Changing a nanobody at its interface with a VirB8 domain

The surface this nanobody covers is mostly helical, with neighbouring loops and strands contributing, and it mixes aromatic and aliphatic side chains with charged ones. It belongs to a bacterial virulence protein from Pseudomonadota that contains a VirB8 domain. All structures and binding outcomes here are predicted, and none has been measured.

Target sequence: MSPVKQASRPAYACLDRVAHHLANFIEYLRSLSIDPVVVRQNWLKAYDFVTDKAAITLNEYARDNDPFADIGRKSRAVEVVSVVRVSDDSFQARWVEKTYENGALTIARRYTGLFTLIQDPPHDAETLRVNPLGIYVHSLNWGEDLVTGDNK

Starting nanobody: QVQLVESGGGLVQAGGSLTLSCVASGRGLSRYTIGWFRQAPGKEREFVAAISWALGTTNYADSVKGRFTISRDDAKNTVYLQMNSLKPEETAVYYCAAANARGPFSDESDIQYWGQGTQVTVSS

Predicted complex (target, then binder):
């Protein structure tokens, strides 16, 4: 198994890996399973991909938006639509959240988020196992896309 | 690595209160559950309380529910154990402990990192 060549930085390969990594992070953070074990696991997995600074942001978010409040009543599926680079270390992601109640779709909402990332290559076996690329979200901010009242 | 340093132990009268502190240092502290075990003389080390860093949820041994409160201060990387209505049988060495947040926190084999322990003595 050949290692990725580190002597060059092909922009295309880096963007593909960042996009996949960020999409997984957003899915862990924003999706909601019916199964409380999965909800707990996904929330914890999100923390594998953040710096200690971003972890404080997630803690504050969780205090205001309890990830366990609707377990068993709602589910929410996340589909990341796009990830684009907006600066050397920052990326914009857009995604759709579909919320289901009693098996029926009740709400679909669109979001845009801005994420700064850092790279910190793994220093131990546990980190290598969990986040082998060493890519971490350092800051994050997202909001529902601004729409007129008649947009569906 | 994670390092854990306890403080706040001492002598207290039955019915009194005491607060233990555990200062954590190291990388990626948010990926751990931090909590407390205690070992009374001649007994095995037993779980007391834990707080999930990422989830903020708390868990307590049945014997301390309603009297002990675990909390944390993110800015200081510190976990606190407030112990109220202390009983003489709670005399023990109290150990701060850390385990991967995705794993269990119920017995000694779950723990990755231990503090040095702090003595709590409750006089009758």
């Amino acid at each position: 198994m050949s290692p990725v060549k580190q002597a060059s930085r092909p922009a295309y390969a880096c963007l593909d890996r960042v996009a996949h990594h960020l999409a997984n992070f957003i899915e862990y953070l924003r999706s909601l399973s019916i199964d409380p074990v999965v909800v707990r696991q996904n929330w914890l997995k999100a923390y594998d991909f953040v710096t200690d600074k971003a972890a404080i942001t997630l803690n504050e978010y969780a205090r205001d938006n309890d990830p366990f409040a609707d377990i068993g009543r709602k589910s929410r599926a996340v589909e990341v639509v796009s990830v684009v680079r907006v600066s050397d270390d920052s990326f914009q992601a857009r995604w759709v959240e579909k919320t289901y109640e009693n098996g029926a779709l009740t709400i679909a909402r669109r979001y845009t988020g801005l994420f700064t990332l850092i790279q910190d290559p793994p220093h131990d076996a546990e980190t290598l196992r969990v986040n082998p690329l060493g890519i971490y979200v350092h800051s994050l901010n997202w909001g529902e896309d601004l729409v007129t009242g008649d947009n569906k | 690595q994670v390092q854990l340093v306890e403080s706040g132990g001492g002598l207290v009268q039955a019915g009194g209160s005491l607060t233990l502190s555990c200062v954590a240092s190291g990388r990626g502290l948010s990926r751990y559950t931090i909590g407390w075990f205690r070992q009374a003389p001649g007994k095995e080390r037993e779980f007391v309380a834990a707080i999930s860093w990422a989830l903020g949820t708390t868990n307590y041994a049945d014997s301390v529910k309603g009297r002990f409160t675990i909390s944390r201060d993110d800015a200081k990387n510190t976990v606190y154990l407030q112990m109220n209505s202390l009983k003489p049988e709670e005399t023990a060495v109290y150990y701060c402990a850390a385990a991967n947040a995705r794993g269990p926190f119920s017995d000694e084999s779950d723990i990755q990192y231990w503090g040095q322990g702090t003595q709590v003595t409750v006089s009758s």

Numbering runs sequentially along each chain and follows no antibody scheme. At the start, the nanobody's CDR1 loop lies against target Tyr47 and Asp48 and reaches Asp120 and His123. CDR2 meets target Arg40, Trp43, Leu44, Tyr47 and Phe68, while CDR3 touches Leu44, Lys45, Asp48 and Glu126. Every change is made in the nanobody, and each variant is built from and compared with the working design, the best one so far.

The first variant combines Ser52Phe and Gly56Ala in CDR2 with Ser106Glu and Gln112Asp in CDR3. Ser52 grazes target Leu44, Gln112 grazes target Glu126, and the other two have no steady partner. The result is a predicted loss. The nanobody cannot be placed with confidence, and the faint original contacts do not explain why.

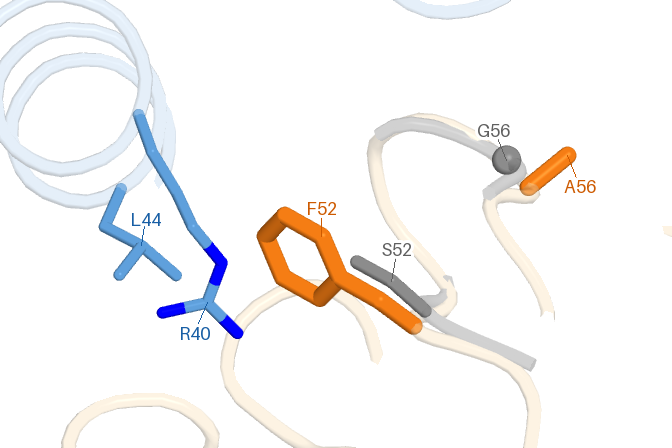
Ser52Phe and Gly56Ala near target Arg40 and Leu44, with old side chains gray, new ones orange and target residues blue. Only one of the repeated predictions is pictured each time, with dashes for its possible hydrogen bonds; the text follows the consensus of the predictions, so the two can differ.

Leu29Ser and Ser30Phe in CDR1 come next, together with Gln112Asp. Leu29 and Gln112 only brush target Asp52 and Glu126, respectively, while Ser30 rests against target Tyr47. The calculation disfavors the combination. It yields no reliable bound arrangement, so the three effects cannot be told apart.

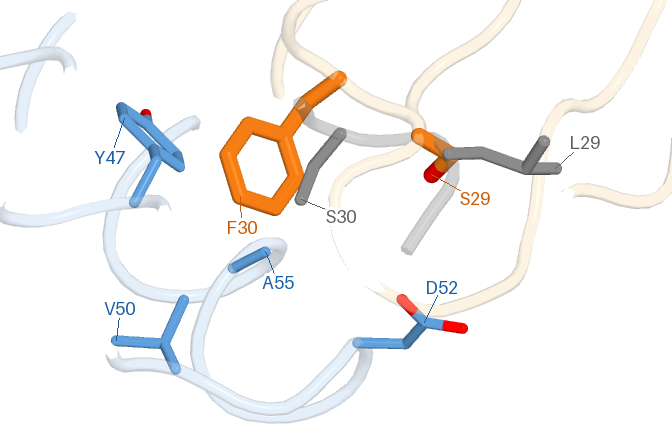
Ser30Phe and Leu29Ser beside target Tyr47, Val50, Asp52 and Ala55.

Another variant carries Leu55Trp, Ala101Leu and Arg102Tyr. In CDR2, Leu55 sits among target Arg40, Trp43, Leu44 and Phe68. In CDR3, Ala101 skims target Leu44, and Arg102 lies along target Leu44 and Lys45 while forming a salt bridge to Asp48. These changes are predicted to impair binding. The placement is uncertain, but crowding by larger side chains or removal of the salt bridge could be responsible.

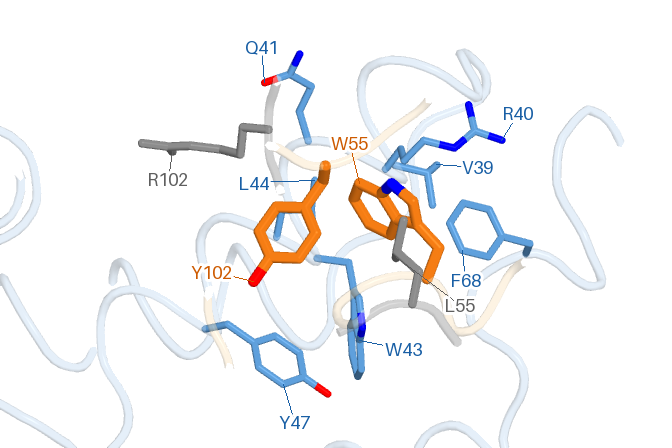
Leu55Trp and Arg102Tyr, overlaid on the earlier design's pose, with target Arg40, Trp43, Leu44 and Phe68.

Ser30Phe is now made alone, replacing the small CDR1 side chain that leans on target Tyr47. The predicted effect is positive, and this becomes the working design. Phe30 keeps that contact and extends to target Asp52, Ala55 and Asn59, while nanobody Trp53 gains a backbone hydrogen bond to Asn59. The ring probably covers helical surface that serine leaves exposed. Its earlier companions, Leu29Ser and Gln112Asp, apparently outweigh this benefit, singly or together.

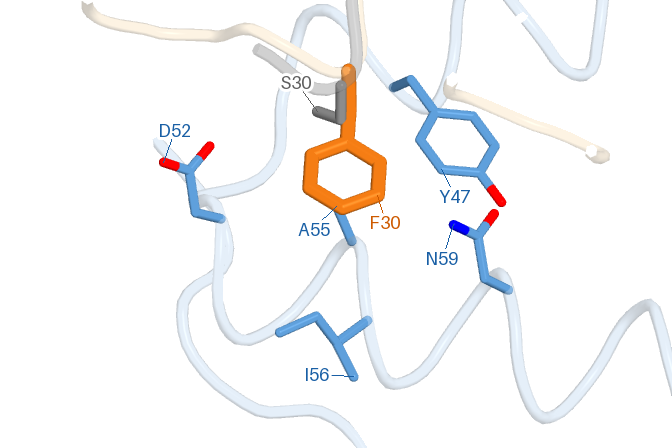
Ser30Phe with target Tyr47, Asp52, Ala55, Ile56 and Asn59.

Arg27Leu replaces the CDR1 arginine that forms a salt bridge with target Asp120. This brings a predicted loss, with no dependable model of the complex. Leucine cannot pair with a carboxylate, so the missing charge is a likely cause.

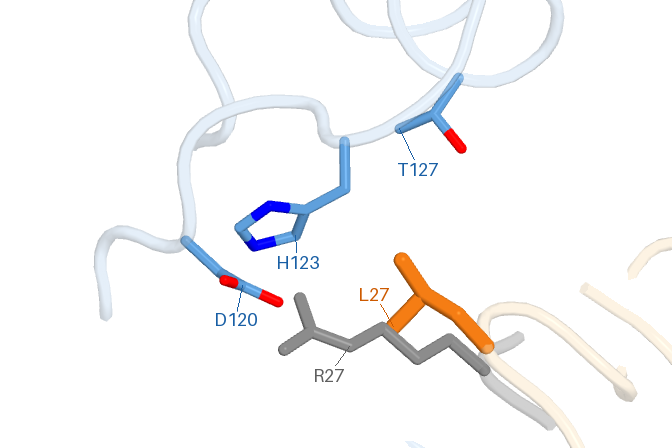
Arg27Leu, overlaid on the earlier design's pose, near target Asp120, His123 and Thr127.

Gly28Asn, Leu29Gly, Leu55Gln and Asn100Ala span all three loops. Gly28 and Leu29 lightly touch target Asp52. Leu55 contacts target Trp43 and Phe68 and makes a backbone hydrogen bond to Asn59, and Asn100 hydrogen-bonds to target Glu126. The predicted loss is large, and no convincing placement emerges. A polar residue against the aromatic patch, a lost hydrogen bond and altered CDR1 flexibility may each contribute.

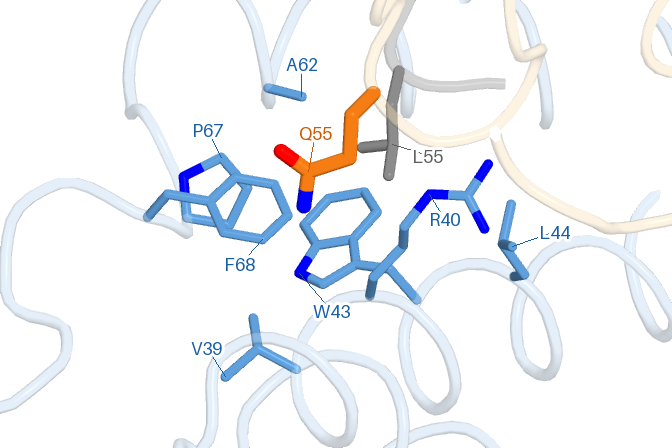
Leu55Gln, overlaid on the earlier design's pose, among target Arg40, Trp43, Leu44 and Phe68.

The next variant joins Leu29Lys, Leu55Thr and Ala101Pro. Leu29 just reaches target Asp52, Leu55 lies against target Trp43 and Phe68, and Ala101 contacts target Leu44 and makes a backbone hydrogen bond to Arg40. The set is strongly disfavored by the calculation, which leaves the new contacts unresolved. Threonine offers less nonpolar surface and proline restricts the backbone, but neither effect is isolated here.

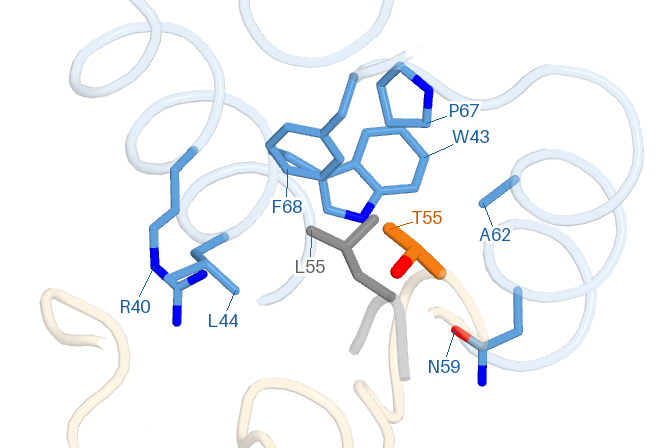
Leu55Thr with target Arg40, Trp43, Leu44, Asn59 and Phe68.

Leu29Lys and Ala101Pro are then combined with Ser52Glu and Asp110Asn. Leu29 and Ala101 have the contacts just described, Ser52 grazes target Arg40, and Asp110 in CDR3 has no steady partner. The outcome is a predicted gain, and all four changes enter the working design. Lys29 forms a salt bridge with target Asp52, and nanobody Glu52 forms one with target Arg40. Pro101 only skims target Leu44, and Asn110 remains without a partner. The new charge pairs plausibly outweigh what is lost, including the nanobody's Arg102 bridge to target Asp48 and its Trp53 bond to target Asn59, though no single change can take the credit.

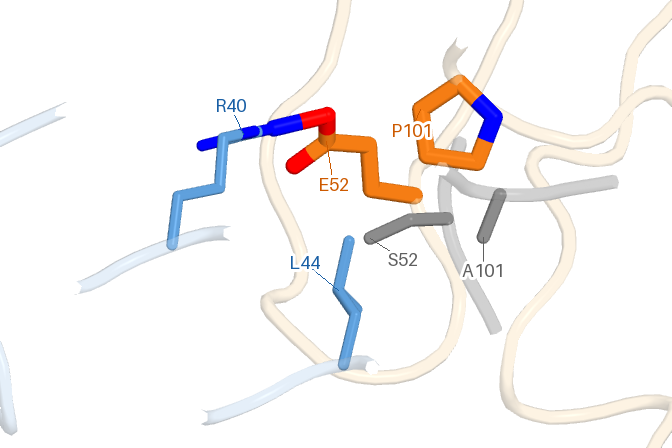
Ala101Pro and Ser52Glu beside target Arg40 and Leu44.

Lys29Leu, Phe30Ser and Glu52Thr alter both of those newly paired residues, along with the ring lying on target Tyr47, Asp52, Ala55 and Ile56. They are predicted to impair binding severely. No trustworthy pose remains, as might be expected when charge pairing and aromatic packing are removed together.

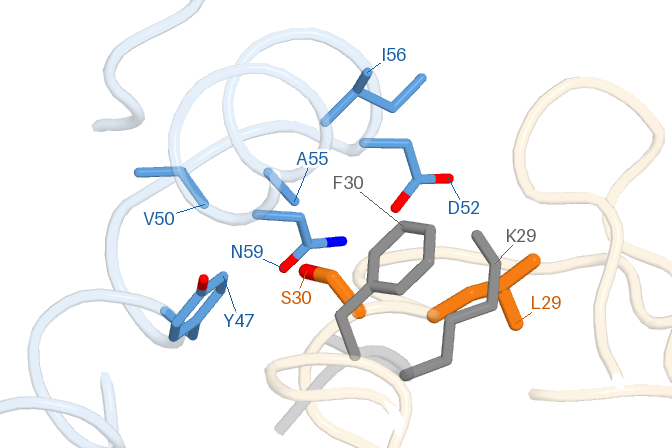
Phe30Ser and Lys29Leu with target Tyr47, Asp52, Ala55 and Ile56.

A related variant has Phe30Ser, Ile34Met, Glu52Ser and Pro101Thr. Phe30 covers the same patch, Glu52 pairs with target Arg40, Pro101 brushes target Leu44, and Ile34 in CDR1 makes no lasting contact. The predicted effect is strongly negative, and the binding geometry is uncertain. Keeping Lys29 is not enough, which suggests that Phe30, Glu52 or both matter.

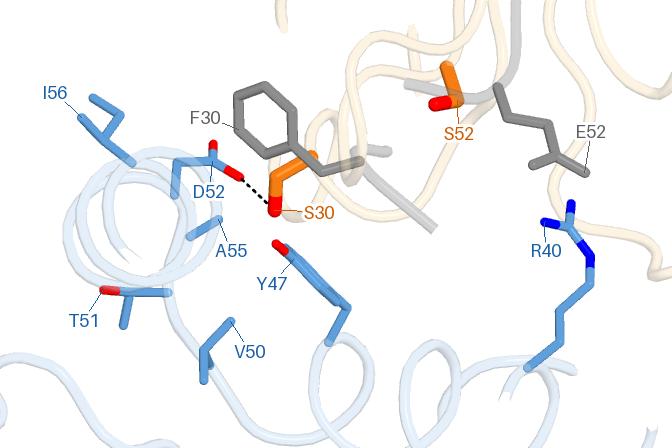
Phe30Ser and Glu52Ser with target Arg40, Tyr47, Asp52, Ala55 and Ile56.

Leu55Thr by itself shortens the CDR2 side chain nestled among target Arg40, Trp43, Leu44 and Phe68. The calculation disfavors it. Thr55 retains only the Phe68 contact, so the smaller, more polar residue probably covers this largely hydrophobic patch less well.

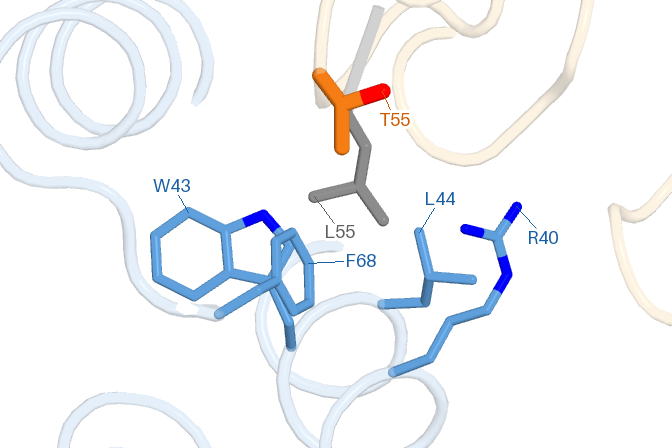
Leu55Thr among target Arg40, Trp43, Leu44 and Phe68.

Arg27Val changes a residue that now lies against target Tyr136 as well as pairing with Asp120. A large predicted loss follows, and the complex cannot be modelled with confidence. Like leucine, valine lacks both the charge and the reach of arginine, which may explain the two results.

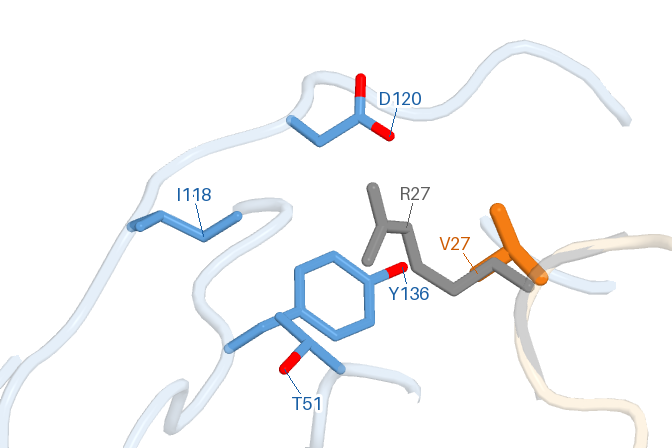
Arg27Val near target Thr51, Ile118, Asp120 and Tyr136.

Arg27Tyr is tried with Leu55Thr, Pro101His and Arg102Asn. Arg27 and Leu55 have the same partners as above, Pro101 grazes target Leu44, and Arg102 now forms a salt bridge with target Glu126. This variant is predicted to impair binding greatly. Tyr27 still rests on target Asp120 and Tyr136, but without a salt bridge. Thr55 touches only target Phe68, His101 settles against target Leu44, and Asn102 has no steady partner. Packing seems a poor substitute for the lost charge pairs, although Thr55 probably shares the cost.

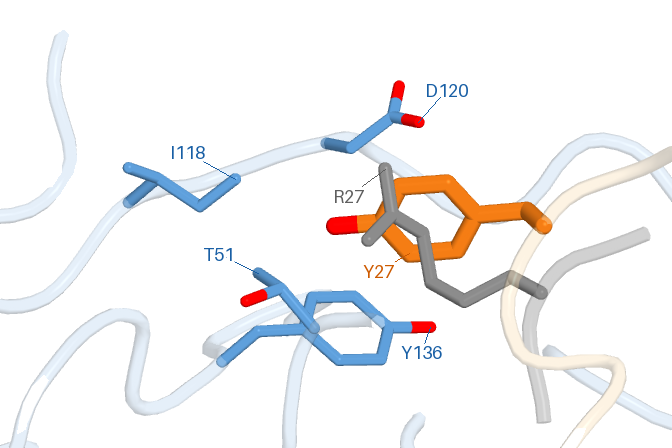
Arg27Tyr near target Thr51, Ile118, Asp120 and Tyr136.

Leu55Thr next accompanies Gly56Asp and Asn100Arg. Leu55 occupies its hydrophobic patch, Gly56 has no regular contact, and Asn100 hydrogen-bonds to target Glu126. The calculation favors this variant, and all three changes join the working design. Arg100 forms a salt bridge with target Asp48 while lying against Glu126, Thr55 contacts target Leu44 and Phe68, and Asp56 finds no steady partner. In CDR1, Gly28 gains a backbone hydrogen bond to target Asp52, and Arg31 trades its bridge to target Asp48 for packing and hydrogen bonding with Tyr47. Since Leu55Thr alone is disfavored, the gain presumably depends on its companions, and the contacts point to Arg100 without proving it.

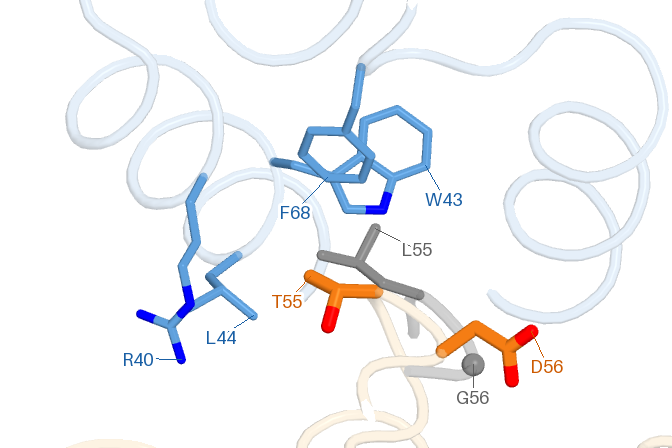
Leu55Thr and Gly56Asp with target Arg40, Trp43, Leu44 and Phe68.

Arg27Val, Lys29Arg and Arg31Met all fall in CDR1. Arg27 and Lys29 pair with target Asp120 and Asp52, while Arg31 leans on target Tyr47 and hydrogen-bonds to the backbone of Tyr47 and Val50. The predicted loss is large, with no reliable placement. Arg27Val alone has a similar effect in an earlier working design, so little can be inferred about the other two changes.

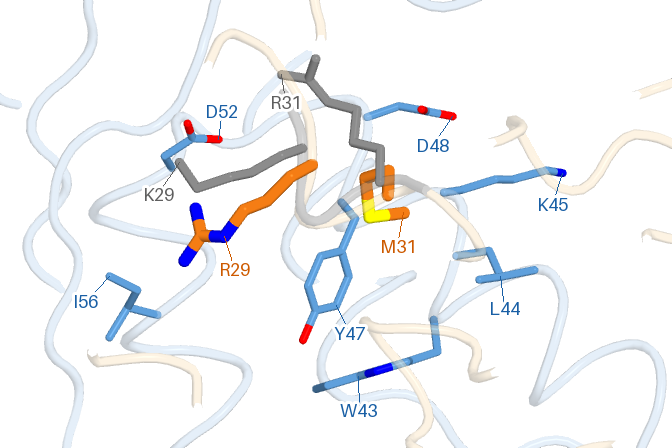
Arg31Met and Lys29Arg, overlaid on the earlier design's pose, near target Tyr47, Asp48 and Asp52.

Another combination is Gly26Asp, Lys29Tyr and Thr55Lys. Gly26 in CDR1 brushes target Asp52, Lys29 pairs with it, and Thr55 sits against target Leu44 and Phe68. The calculation strongly disfavors the set and gives no clear bound structure. Possible causes include adding an acid near target Asp52 while removing its positive partner, and pushing a charge onto a nonpolar patch.

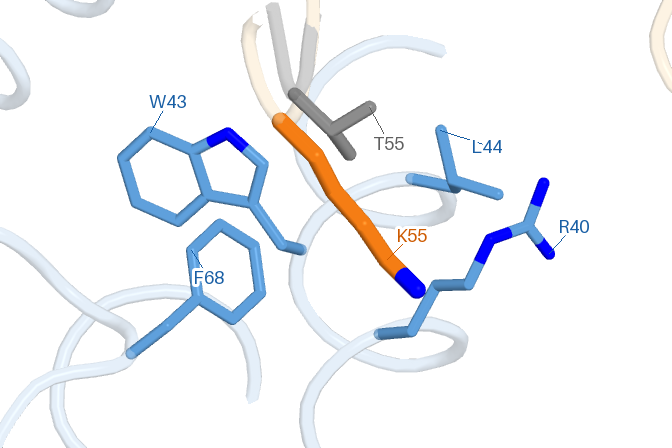
Thr55Lys, overlaid on the earlier design's pose, among target Arg40, Trp43, Leu44 and Phe68.

Lys29Leu, Phe30Ser, Thr55Leu and Arg100Asn each restore a starting residue. Lys29 and Arg100 pair with target Asp52 and Asp48, Phe30 covers target Asp52, Ala55 and Ile56, and Thr55 meets target Leu44 and Phe68. The predicted effect is sharply negative. Leu29, through its backbone, and Ser30 hydrogen-bond to target Asp52, and Asn100 to target Glu126. Leu55 contacts target Trp43, Pro67 and Phe68, and nanobody Asp56 gains a salt bridge to target Arg63. These contacts apparently cannot make up for the ring and the charge pairs given up.

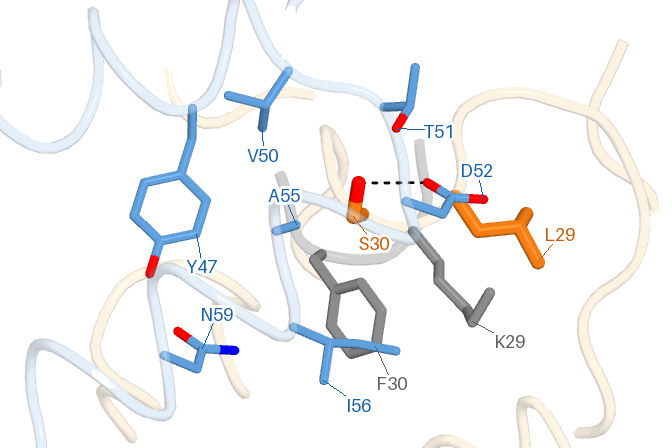
Phe30Ser and Lys29Leu with target Tyr47, Asp52, Ala55, Ile56 and Asn59.

Arg31His replaces the CDR1 arginine that rests on target Tyr47 and bonds to the backbone of Tyr47 and Val50. It produces a large predicted loss. His31 keeps the Tyr47 interactions and touches target Asp48, but the bond to Val50 disappears. Histidine is shorter and mostly neutral, so it probably neither spans those backbone groups nor complements the nearby acids as well.

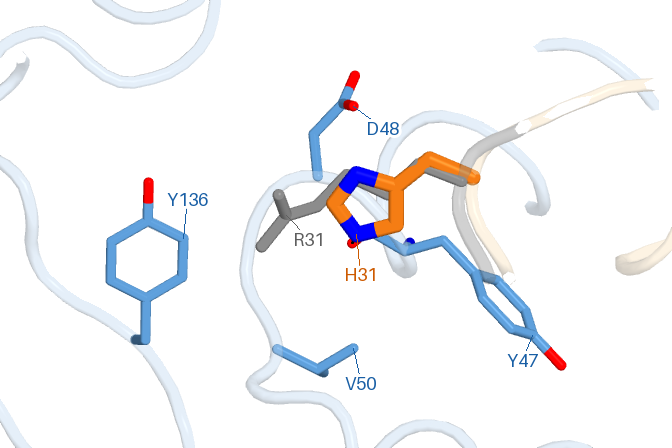
Arg31His with target Tyr47, Asp48, Val50 and Tyr136.

The best design overall carries Leu29Lys, Ser30Phe, Ser52Glu, Leu55Thr, Gly56Asp, Asn100Arg, Ala101Pro and Asp110Asn. It shows a large predicted gain over the start, and its interface is modelled with moderate confidence.

Final nanobody: QVQLVESGGGLVQAGGSLTLSCVASGRGKFRYTIGWFRQAPGKEREFVAAIEWATDTTNYADSVKGRFTISRDDAKNTVYLQMNSLKPEETAVYYCAAARPRGPFSDESNIQYWGQGTQVTVSS

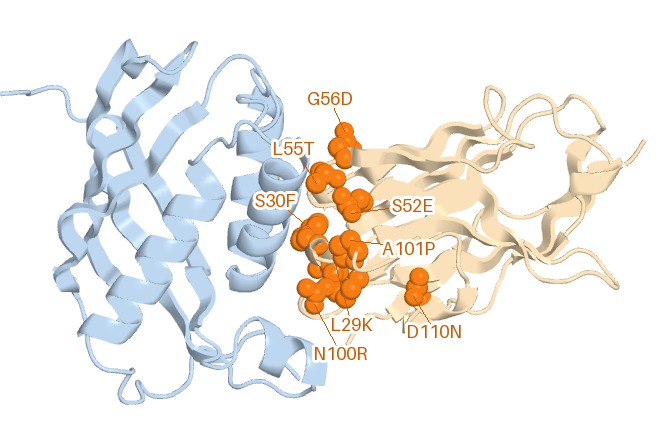
The whole final complex, with the target pale blue, the nanobody pale orange and side chains that differ from the start as orange spheres.

Against this target, the predictions favor a binder that matches the charges around a nonpolar helical surface. The clearest evidence, from single changes, lies in CDR1. Position 27 prefers arginine to pair with target Asp120, position 30 prefers phenylalanine to serine over target Asp52, Ala55 and Ile56, and position 31 prefers arginine to reach the backbone of target Tyr47 and Val50. Combined changes also support Lys29 opposite target Asp52, Glu52 opposite target Arg40, and Arg100 between target Asp48 and Glu126. Position 55 appears to need a side chain that packs against target Leu44 and Phe68: leucine is favored in the direct comparison, though threonine is tolerated alongside Asp56 and Arg100.

The predictions argue against replacing Arg27 with a hydrophobic residue, shortening Arg31 or returning Phe30 to serine. Tryptophan, glutamine and lysine at position 55 appear only in disfavored combinations, so the case against them is less certain.